Side-chain edits in an antibody Fv directed at the sulfur carrier protein TusA

This site on TusA, from Enterobacterales, asks a binder to satisfy mixed chemistry in a small space. An exposed strand carries opposite charges close to aliphatic side chains, and the neighboring helix mixes basic residues with proline and tyrosine. Covering the nonpolar patches risks burying polar groups without partners.

Target sequence: MILNLIGLRCPEPIMVIRKTIRNIKKNEKILVLSDDPATKRDIPNFCYFMEHQLLKHEITIKPYRFLLKKGL

Starting Fv: VH: QVQLVQSGAELKKPGSSVKVSCKASGYTFSTDDINWVKQAPGQGLEWIGRIVIDLDTIHYNQDFKDKATLTVDKSTNTAYMELSSLRSEDTAVYYCARMEDIENSDWGQGTLVTVSS VL: DIQMTQSPSTLSASVGDRVTITCKASENVYYLVSWYQQKPGKAPKLLIYGAKRLQTGVPSRFSGSGSGTDFTLTISSLQPDDFATYYCGQTYNDPYTFGQGTKVEVK

Structure prediction before any mutation:
């Protein structure tokens, strides 16, 4: 599943990610696209606190890419 | 099940080049990045770069951008690292590794490259 | 570049000891830290990923903790197979970087 959040700004990216990940099954993956610099901090923190995995990410050039896997 | 198998040891003269191979099996090759790591004798680990296979992009450690060239052959599930203009400081064991796929991370067995006059 | 600083550089221990190795990042790497074990002549072996998650097949005496800049690898009861060199590594930002290593040797 690809989730395109380009153009969204804090707090909207995390709100959309949280809604989306709530509606998928454990171990399903989401590829998030973003251009908000705040997501470099907010997505790792979201995955840590919500017990999801950030499998990999690309933050050196825009759009930023984050591959998430739903945990608990 | 996941395996990264590297080519054998190389003995090279200064100024030459070497191409190390890393053949992947036991997973879908395009799903994970292939990283390359240097370990000089008695030293720690130094990241050279990675190939993001599904995006066909390459990230280099700036210290290696003029030394290493990373390529991939998707038809044979094989990644390559070429070291150019070899010097004695390039003597090391070189590893390929899956570092971002945490659940199935694995390292190749290593390839010793020895540069001597 | 994000520097990873391990302590101690060398640790002498006996079988049965609780061993603690620390790793400090020069910048926030969140939880994107892995721990590796390496024995002489062998490739590094992943022990812990995501700061705290145990890799499949790794004995439960190994555990990881921390986030942000401060990380810890713990061996609850050292076994003969655990004498090795340990590295932390971060995969938050390029270039990926490793700690300088901690050698755990027989007392």
């Amino acid at each position: 599943m690809i989730l395109n959040l380009i153009g969204l700004r804090c707090p909207e990216p995390i709100m959309v990610i949280r809604k989306t990940i709530r509606n998928i099954k454990k171990n399903e993956k989401i590829l998030v696209l973003s251009d908000d610099p705040a997501t470099k901090r907010d997505i790792p923190n979201f995955c840590y606190f919500m017990e999801h995995q950030l499998l990999k990410h690309e933050i050196t050039i825009k759009p930023y890419r984050f591959l998430l896997k739903k945990g608990l | 099940q996941v395996q990264l198998v590297q080519s054998g040891a190389e003995l090279k003269k200064p100024g030459s080049s070497v191409k190390v191979s890393c053949k992947a099996s036991g997973y879908t090759f395009s799903t994970d990045d292939i990283n390359w790591v240097k370990q000089a004798p008695g030293q720690g680990l130094e990241w050279i770069g990675r190939i993001v296979i599904d995006l066909d992009t390459i990230h280099y450690n700036q210290d290696f951008k003029d030394k290493a060239t990373l390529t991939v052959d998707k038809s044979t599930n094989t990644a390559y690292m070429e070291l150019s203009s070899l010097r004695s400081e390039d003597t090391a064991v070189y590893y390929c590794a899956r570092m971002e796929d945490i659940e199935n991370s694995d390292w190749g067995q290593g390839t010793l490259v020895t540069v001597s006059s | 570049d994000i520097q990873m600083t391990q302590s101690p550089s060398t640790l002498s221990a006996s079988v049965g000891d609780r061993v603690t190795i620390t790793c400090k990042a020069s910048e926030n790497v969140y939880y994107l830290v892995s721990w590796y074990q390496q024995k002489p002549g062998k490739a590094p072996k992943l022990l812990i990923y995501g700061a705290k998650r145990l890799q499949t097949g790794v004995p439960s005496r190994f555990s990881g903790s921390g986030s942000g800049t401060d990380f810890t690898l713990t061996i609850s009861s050292l076994q003969p197979d655990d004498f090795a060199t340990y590295y932390c590594g971060q995969t938050y930002n390029d270039p990926y970087t490793f700690g300088q290593g901690t050698k755990v040797e027989v007392k």

All structures and outcomes here come from computation, not measurement. The prefixes H: and L: mark the binder's heavy and light chains, and unprefixed residues belong to the target. Numbering is sequential along each chain rather than following an antibody scheme.

In the starting model, H:Asp33 and H:Asp54 form salt bridges with Lys56, while H:Arg50 and H:His59 engage Glu58. L:Tyr30 and L:Tyr31 cover the helix around Pro44, and L:Tyr92 reaches His57 and Ile59. Each variant is made from, and compared with, the best design so far.

The effect of H:p.Ser30Thr + H:p.Thr57Ser is to reduce predicted binding. Neither original residue touches the target steadily, and the variant cannot be docked with confidence. The contacts do not explain why such conservative edits fare poorly.

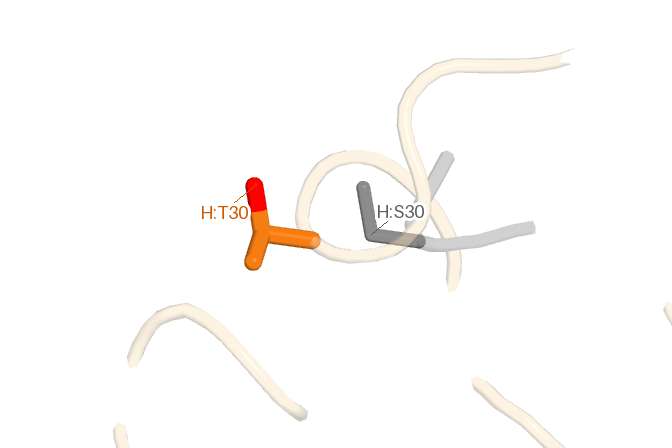
Close-up of H:p.Ser30Thr, with the old side chain gray and the new one orange; target residues, blue in the close-ups, are too distant to appear here. In every panel, a dashed line is a polar contact in that particular model; the text goes by what most predictions agree on, which may be fewer bonds.

H:p.Val52Glu + L:p.Tyr92Ser counts as a loss for predicted binding. No reliable pose emerges. H:Val52 grazes Lys56 and Glu58, so a carboxylate there could meet repulsion as well as attraction. L:Tyr92 hydrogen-bonds to His57 through its backbone and rests against Ile59, a surface that serine is probably too small to cover.

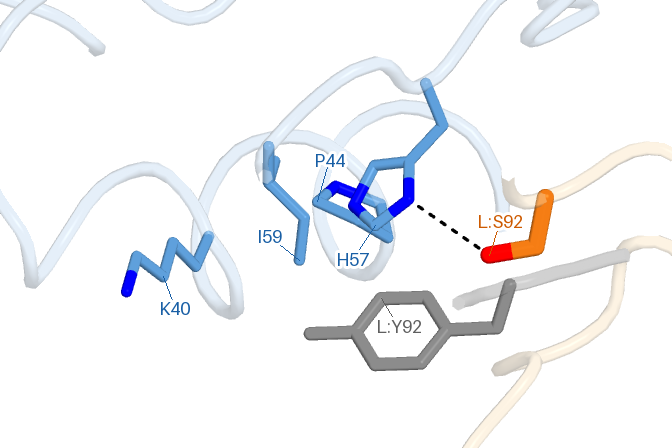
Close-up of L:p.Tyr92Ser with target Lys40, Pro44, His57 and Ile59.

Against the best design so far, H:p.Asp101Lys + H:p.Ile102Thr + L:p.Gln55His likely loses on binding. None of the replaced residues has a stable target contact, and the variant's placement is uncertain, so the cause remains unexplained.

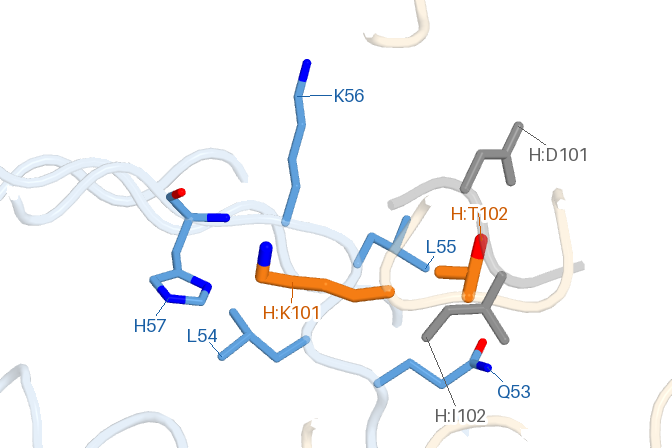
H:p.Asp101Lys + H:p.Ile102Thr laid onto the earlier design's pose, with target Gln53 through His57.

For H:p.Met99Gln + H:p.Asp101Lys + L:p.Tyr30Leu, the prediction is a far tighter binder. H:Lys101 lies against Gln53, where aspartate had no steady partner, while position H:99 stays out of contact. L:Leu30 keeps the tyrosine's packing on Arg41 and Pro44 but gives up Asn45. Elsewhere, H:Val52 and H:Leu55 close around Lys56, H:His59 packs against Glu58, and H:Asp33 no longer sits near the like charge of Glu58. This resettling may outweigh the lost contacts of H:Glu100 with Lys56 and H:Glu103 with Lys69. The lysine edit also appears in the preceding variant, so it does not guarantee a gain. All three edits are carried forward.

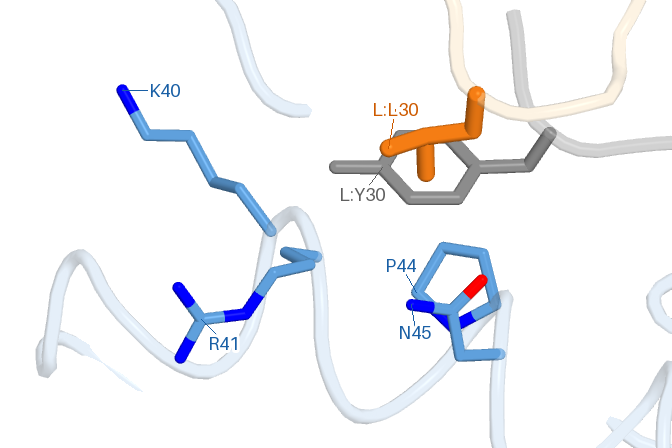
Close-up of L:p.Tyr30Leu with target Lys40, Arg41, Pro44 and Asn45.

Under L:p.Lys52Thr + L:p.Asp94Thr, predicted affinity falls. L:Thr52 hydrogen-bonds to Tyr48 where lysine packed against it, and L:Thr94 bonds to Thr60, which aspartate only brushed. Exposed hydrogen bonds compete with water and may add little, but the contacts alone do not account for the decline.

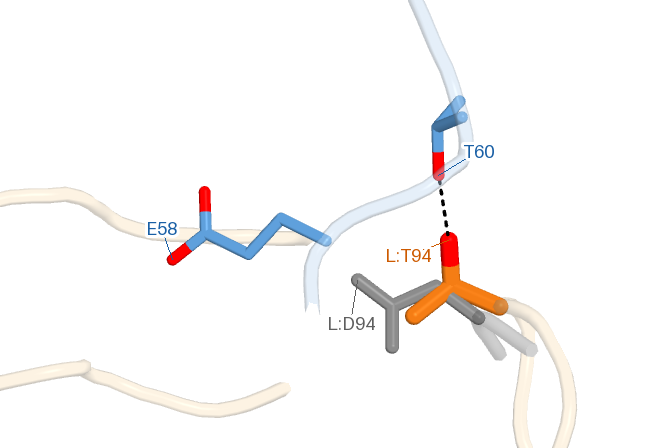
Close-up of L:p.Asp94Thr with target Glu58 and Thr60.

H:p.Arg50Tyr + H:p.Ile102Val + L:p.Tyr92Trp sharply reduces predicted binding. The variant has no dependable pose. In the best design so far, H:Arg50 lightly touches His57 and Glu58, and H:Ile102 packs against Leu54 and His57 while pairing backbones with Leu55. L:Tyr92 contacts His57 and Ile59 and bonds to the Lys40 backbone. Tryptophan's greater bulk and missing hydroxyl could disturb that fit, although the other edits may contribute.

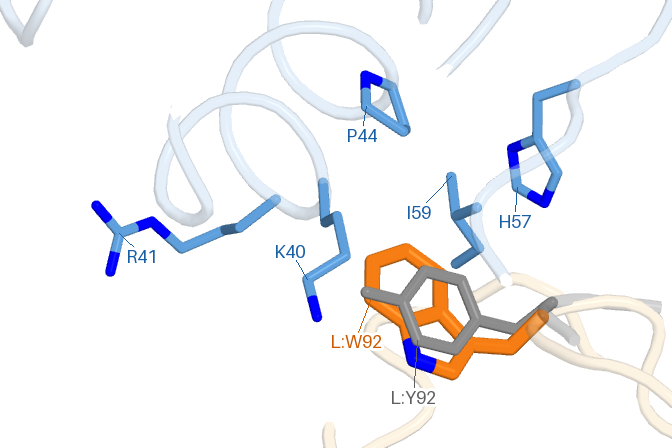
L:p.Tyr92Trp laid onto the earlier design's pose, with target Lys40, Arg41, Pro44, His57 and Ile59.

H:p.Ile102Met + L:p.Leu30Gln + L:p.Thr91Ala rates as a heavy loss for modelled binding. Its orientation on the target is unresolved. Methionine replaces a branched side chain with a flexible one beside Leu54, glutamine brings a polar amide to the patch on Arg41 and Pro44, and alanine trims a residue that skims His57. Poorer nonpolar packing is a plausible cause.

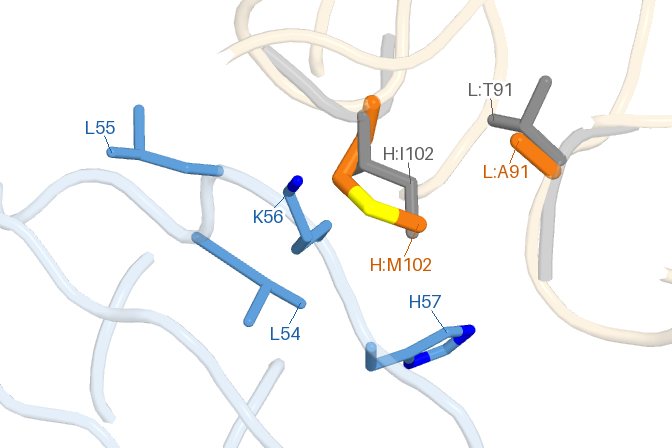
Close-up of H:p.Ile102Met + L:p.Thr91Ala with target Leu54, Leu55, Lys56 and His57.

Compared with the best design so far, H:p.Asp33Glu + H:p.Lys101Arg + L:p.Arg53Lys likely binds much less well. Every charge is conserved, yet H:Glu33 loses the salt bridge to Lys56 and H:Arg101 only skims Gln53 through Leu55. L:Lys53 still lies against Tyr48 but lacks arginine's bond to its backbone, and H:Leu55 leaves Lys56. Side-chain length and shape appear to matter as well as charge.

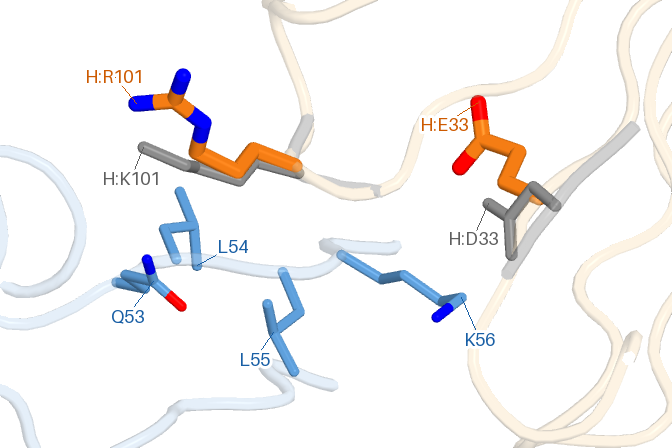
Close-up of H:p.Lys101Arg + H:p.Asp33Glu with target Gln53, Leu54, Leu55 and Lys56.

For H:p.Glu100Val + H:p.Lys101Val + L:p.Asp94Thr, the expected result is a far looser binder. H:Val100 loses a faint contact with Leu55, and H:Val101 scarcely reaches Gln53. L:Thr94 again bonds to Thr60 and H:Asp33 gains packing on Lys56, but H:Ile102 comes off Leu54 and H:Leu55 off Lys56. Adjacent valines may reshape the third heavy-chain loop unfavorably.

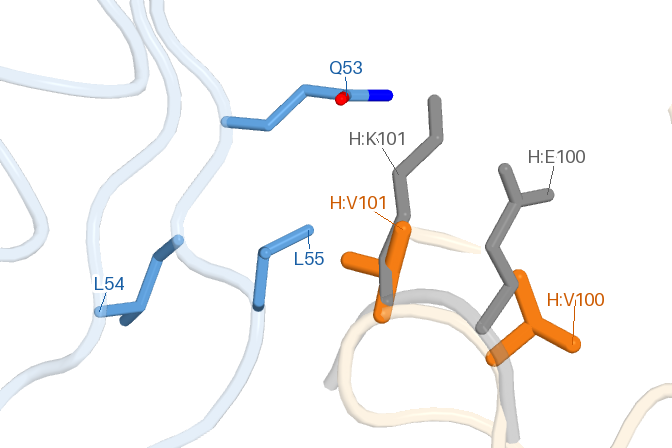
Close-up of H:p.Lys101Val + H:p.Glu100Val with target Gln53, Leu54 and Leu55.

Under H:p.Val52His + H:p.Asp54Ser + L:p.Asn93Arg, predicted affinity drops steeply. H:His52 and L:Arg93 preserve packing on Lys56 and Ile59, respectively, but H:Ser54 forfeits the salt bridge to Lys56. H:Leu55 also lets go of that lysine, and L:Tyr92 loses its bond to Lys40. New contacts from H:Asp33 to Lys56 and L:Thr91 to His57 apparently fail to compensate.

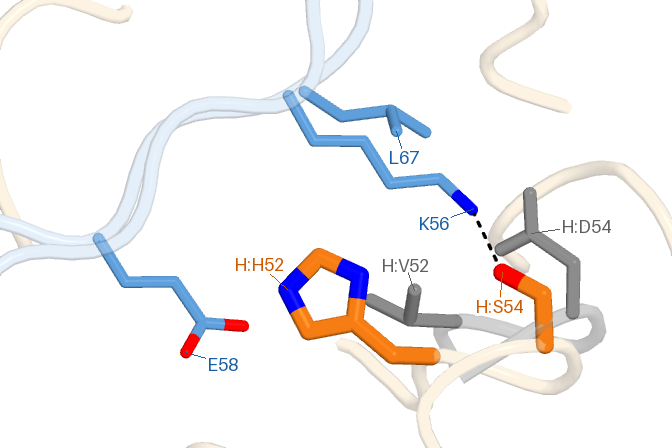
Close-up of H:p.Val52His + H:p.Asp54Ser with target Lys56, Glu58 and Leu67.

The net effect of L:p.Leu30Ala + L:p.Gly50Leu is a large reduction in predicted binding. No trustworthy complex is obtained. Alanine removes most of the side chain covering Arg41 and Pro44. L:Gly50 approaches Tyr48 closely enough to hydrogen-bond through its backbone, so leucine may not fit there.

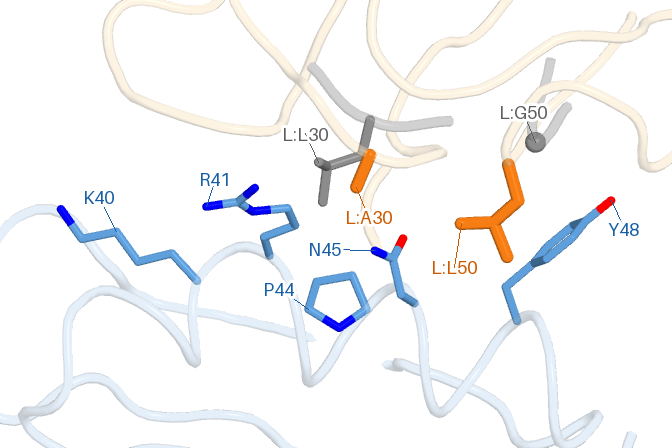
Close-up of L:p.Leu30Ala + L:p.Gly50Leu with target Lys40, Arg41, Pro44, Asn45 and Tyr48.

H:p.Thr57Ser + H:p.Ile102Thr counts as a win for predicted binding. H:Ser57 hydrogen-bonds to Glu58, whereas threonine only grazed Arg65. H:Thr102 retains packing on Leu54, though not isoleucine's contact with His57 or backbone bond to Leu55. H:Asp54 gains packing on Lys56, H:Lys101 meets Leu55, and H:Leu55 bonds to Arg65 through its backbone, while L:Gly50 releases Tyr48. The smaller side chains may let the heavy chain seat more closely. Each edit appeared earlier in a weaker-scoring variant, which suggests that context matters. Both are carried forward.

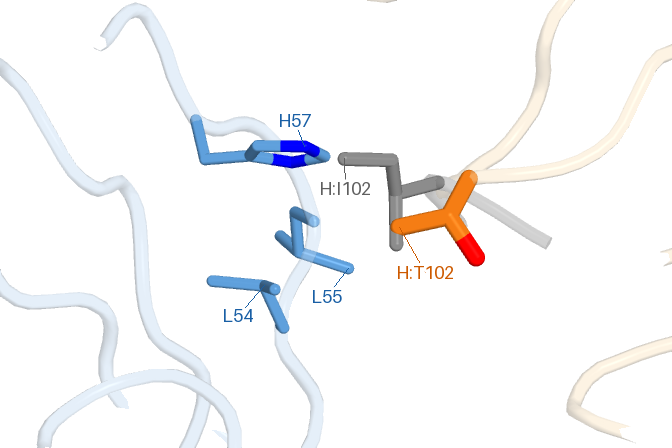
Close-up of H:p.Ile102Thr with target Leu54, Leu55 and His57.

Against the best design so far, H:p.Glu103Tyr + L:p.Arg53Lys + L:p.Asn93Leu likely wins on binding. L:Leu93 packs against Ile59 as asparagine did, but offers a better hydrophobic match. Position H:103 has no steady contact before or after, and L:Lys53 gives up arginine's packing on Tyr48. H:Lys101 gains a hydrogen bond to Gln53, while H:Leu55 loses contact with Leu31. The leucine is a plausible contributor, although no variant isolates it. All three edits are kept.

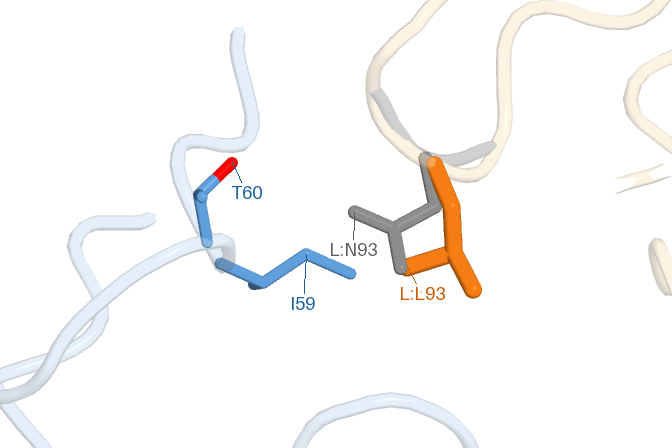
Close-up of L:p.Asn93Leu with target Ile59 and Thr60.

For L:p.Leu32Thr + L:p.Asp94Met, the computed outcome is a much looser binder. L:Thr32 loses a slight contact with His57. L:Asp94 by now hydrogen-bonds to Thr60, which methionine can do only through its backbone. Although H:Asp33 gains packing on Lys56, H:Leu55, H:Lys101 and H:Thr102 lose contacts along the strand, suggesting that the disturbance spreads across both chains.

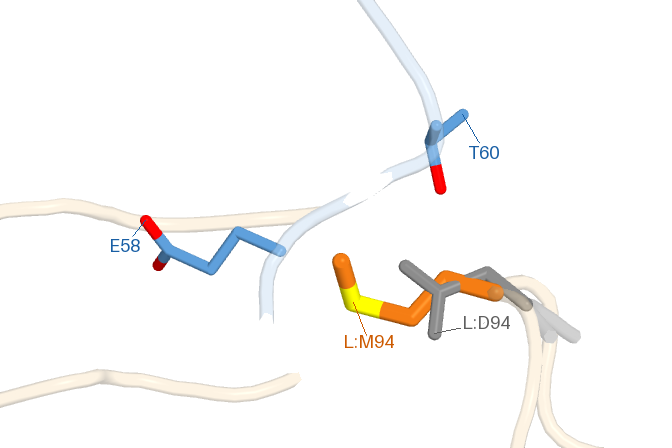
Close-up of L:p.Asp94Met with target Glu58 and Thr60.

Under H:p.Asp54Glu + H:p.Lys101Asn + L:p.Lys53Asn, predicted affinity stays about level. H:Glu54 still packs against Lys56 but moves its salt bridge to Lys29. H:Asn101 loses the bond to Gln53 and most contact with Leu55, and position L:53 remains unengaged. Added packing of H:Leu55 on Leu31 and H:Thr102 on His57 may offset the losses. The edits are not retained.

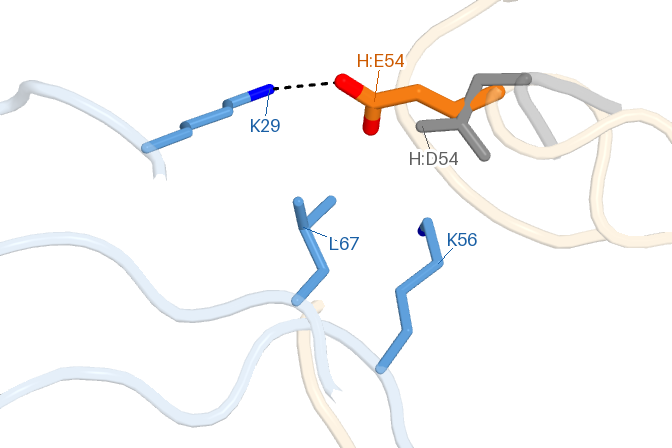
Close-up of H:p.Asp54Glu with target Lys29, Lys56 and Leu67.

H:p.Thr31Asn + L:p.Tyr92Phe + L:p.Asp94Leu greatly reduces predicted binding. H:Asn31 loses the backbone hydrogen bond that threonine made to Lys56. L:Phe92 keeps its contacts with Lys40, His57 and Ile59 and adds Arg41, but has no hydroxyl for the Lys40 backbone. L:Leu94 no longer bonds to Thr60. H:Asp54 and H:Leu55 also lose packing on Lys56, and H:Leu55 its bond to Arg65. The extra nonpolar surface seems a poor exchange for these polar contacts.

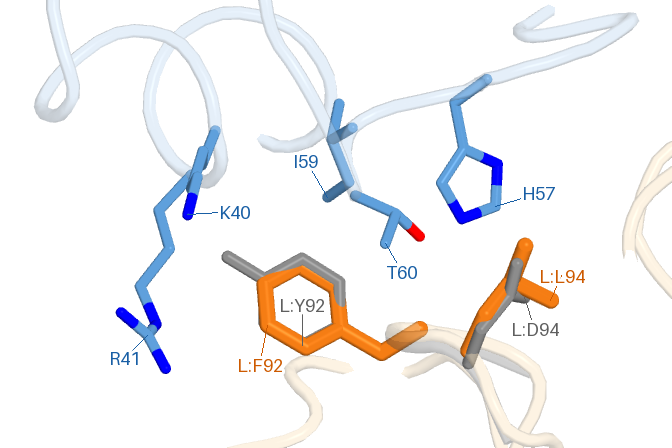
Close-up of L:p.Tyr92Phe + L:p.Asp94Leu with target Lys40, Arg41, His57, Ile59 and Thr60.

The best design overall carries H:p.Thr57Ser + H:p.Met99Gln + H:p.Asp101Lys + H:p.Ile102Thr + H:p.Glu103Tyr + L:p.Tyr30Leu + L:p.Arg53Lys + L:p.Asn93Leu. It is predicted to bind far better than the starting Fv, and its interface is modelled with confidence.

Final Fv: VH: QVQLVQSGAELKKPGSSVKVSCKASGYTFSTDDINWVKQAPGQGLEWIGRIVIDLDSIHYNQDFKDKATLTVDKSTNTAYMELSSLRSEDTAVYYCARQEKTYNSDWGQGTLVTVSS VL: DIQMTQSPSTLSASVGDRVTITCKASENVLYLVSWYQQKPGKAPKLLIYGAKKLQTGVPSRFSGSGSGTDFTLTISSLQPDDFATYYCGQTYLDPYTFGQGTKVEVK

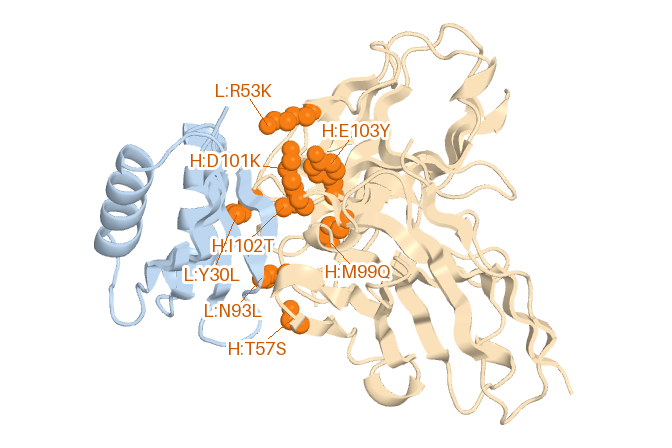
The whole final complex, with the target pale blue, the binder pale orange and side chains that differ from the start as orange spheres.

The predictions favor a binder that follows the target from Gln53 to Thr60 and encloses Lys56. Aspartates at H:33 and H:54 pair with that lysine's charge, while H:Val52 and H:Leu55 cover its aliphatic stem and the H:Thr31 backbone adds a hydrogen bond. Glu58 is served by the hydrogen-bonding side chains of H:Ser57 and H:His59. Lysine at H:101 reaches Gln53 and Leu55, and a compact threonine at H:102 meets Leu54. Glutamate at H:54 and asparagine at H:101 appear tolerable in the one combination tried.

On the light chain, the predictions favor leucine at L:30 against Arg41 and Pro44, tyrosine at L:31 against Pro44 and Tyr48, and leucine at L:93 against Ile59. Tyrosine at L:92 links Lys40 to His57 and Ile59, and aspartate at L:94 bonds to Thr60. Because edits always come in groups, these preferences are inferences. The models argue against replacing L:Tyr92 or L:Asp94, making L:30 small or polar, adding bulk at L:50, lengthening the acid at H:33 or removing it at H:54. Above all, they disfavor edits that loosen the packing around Lys56.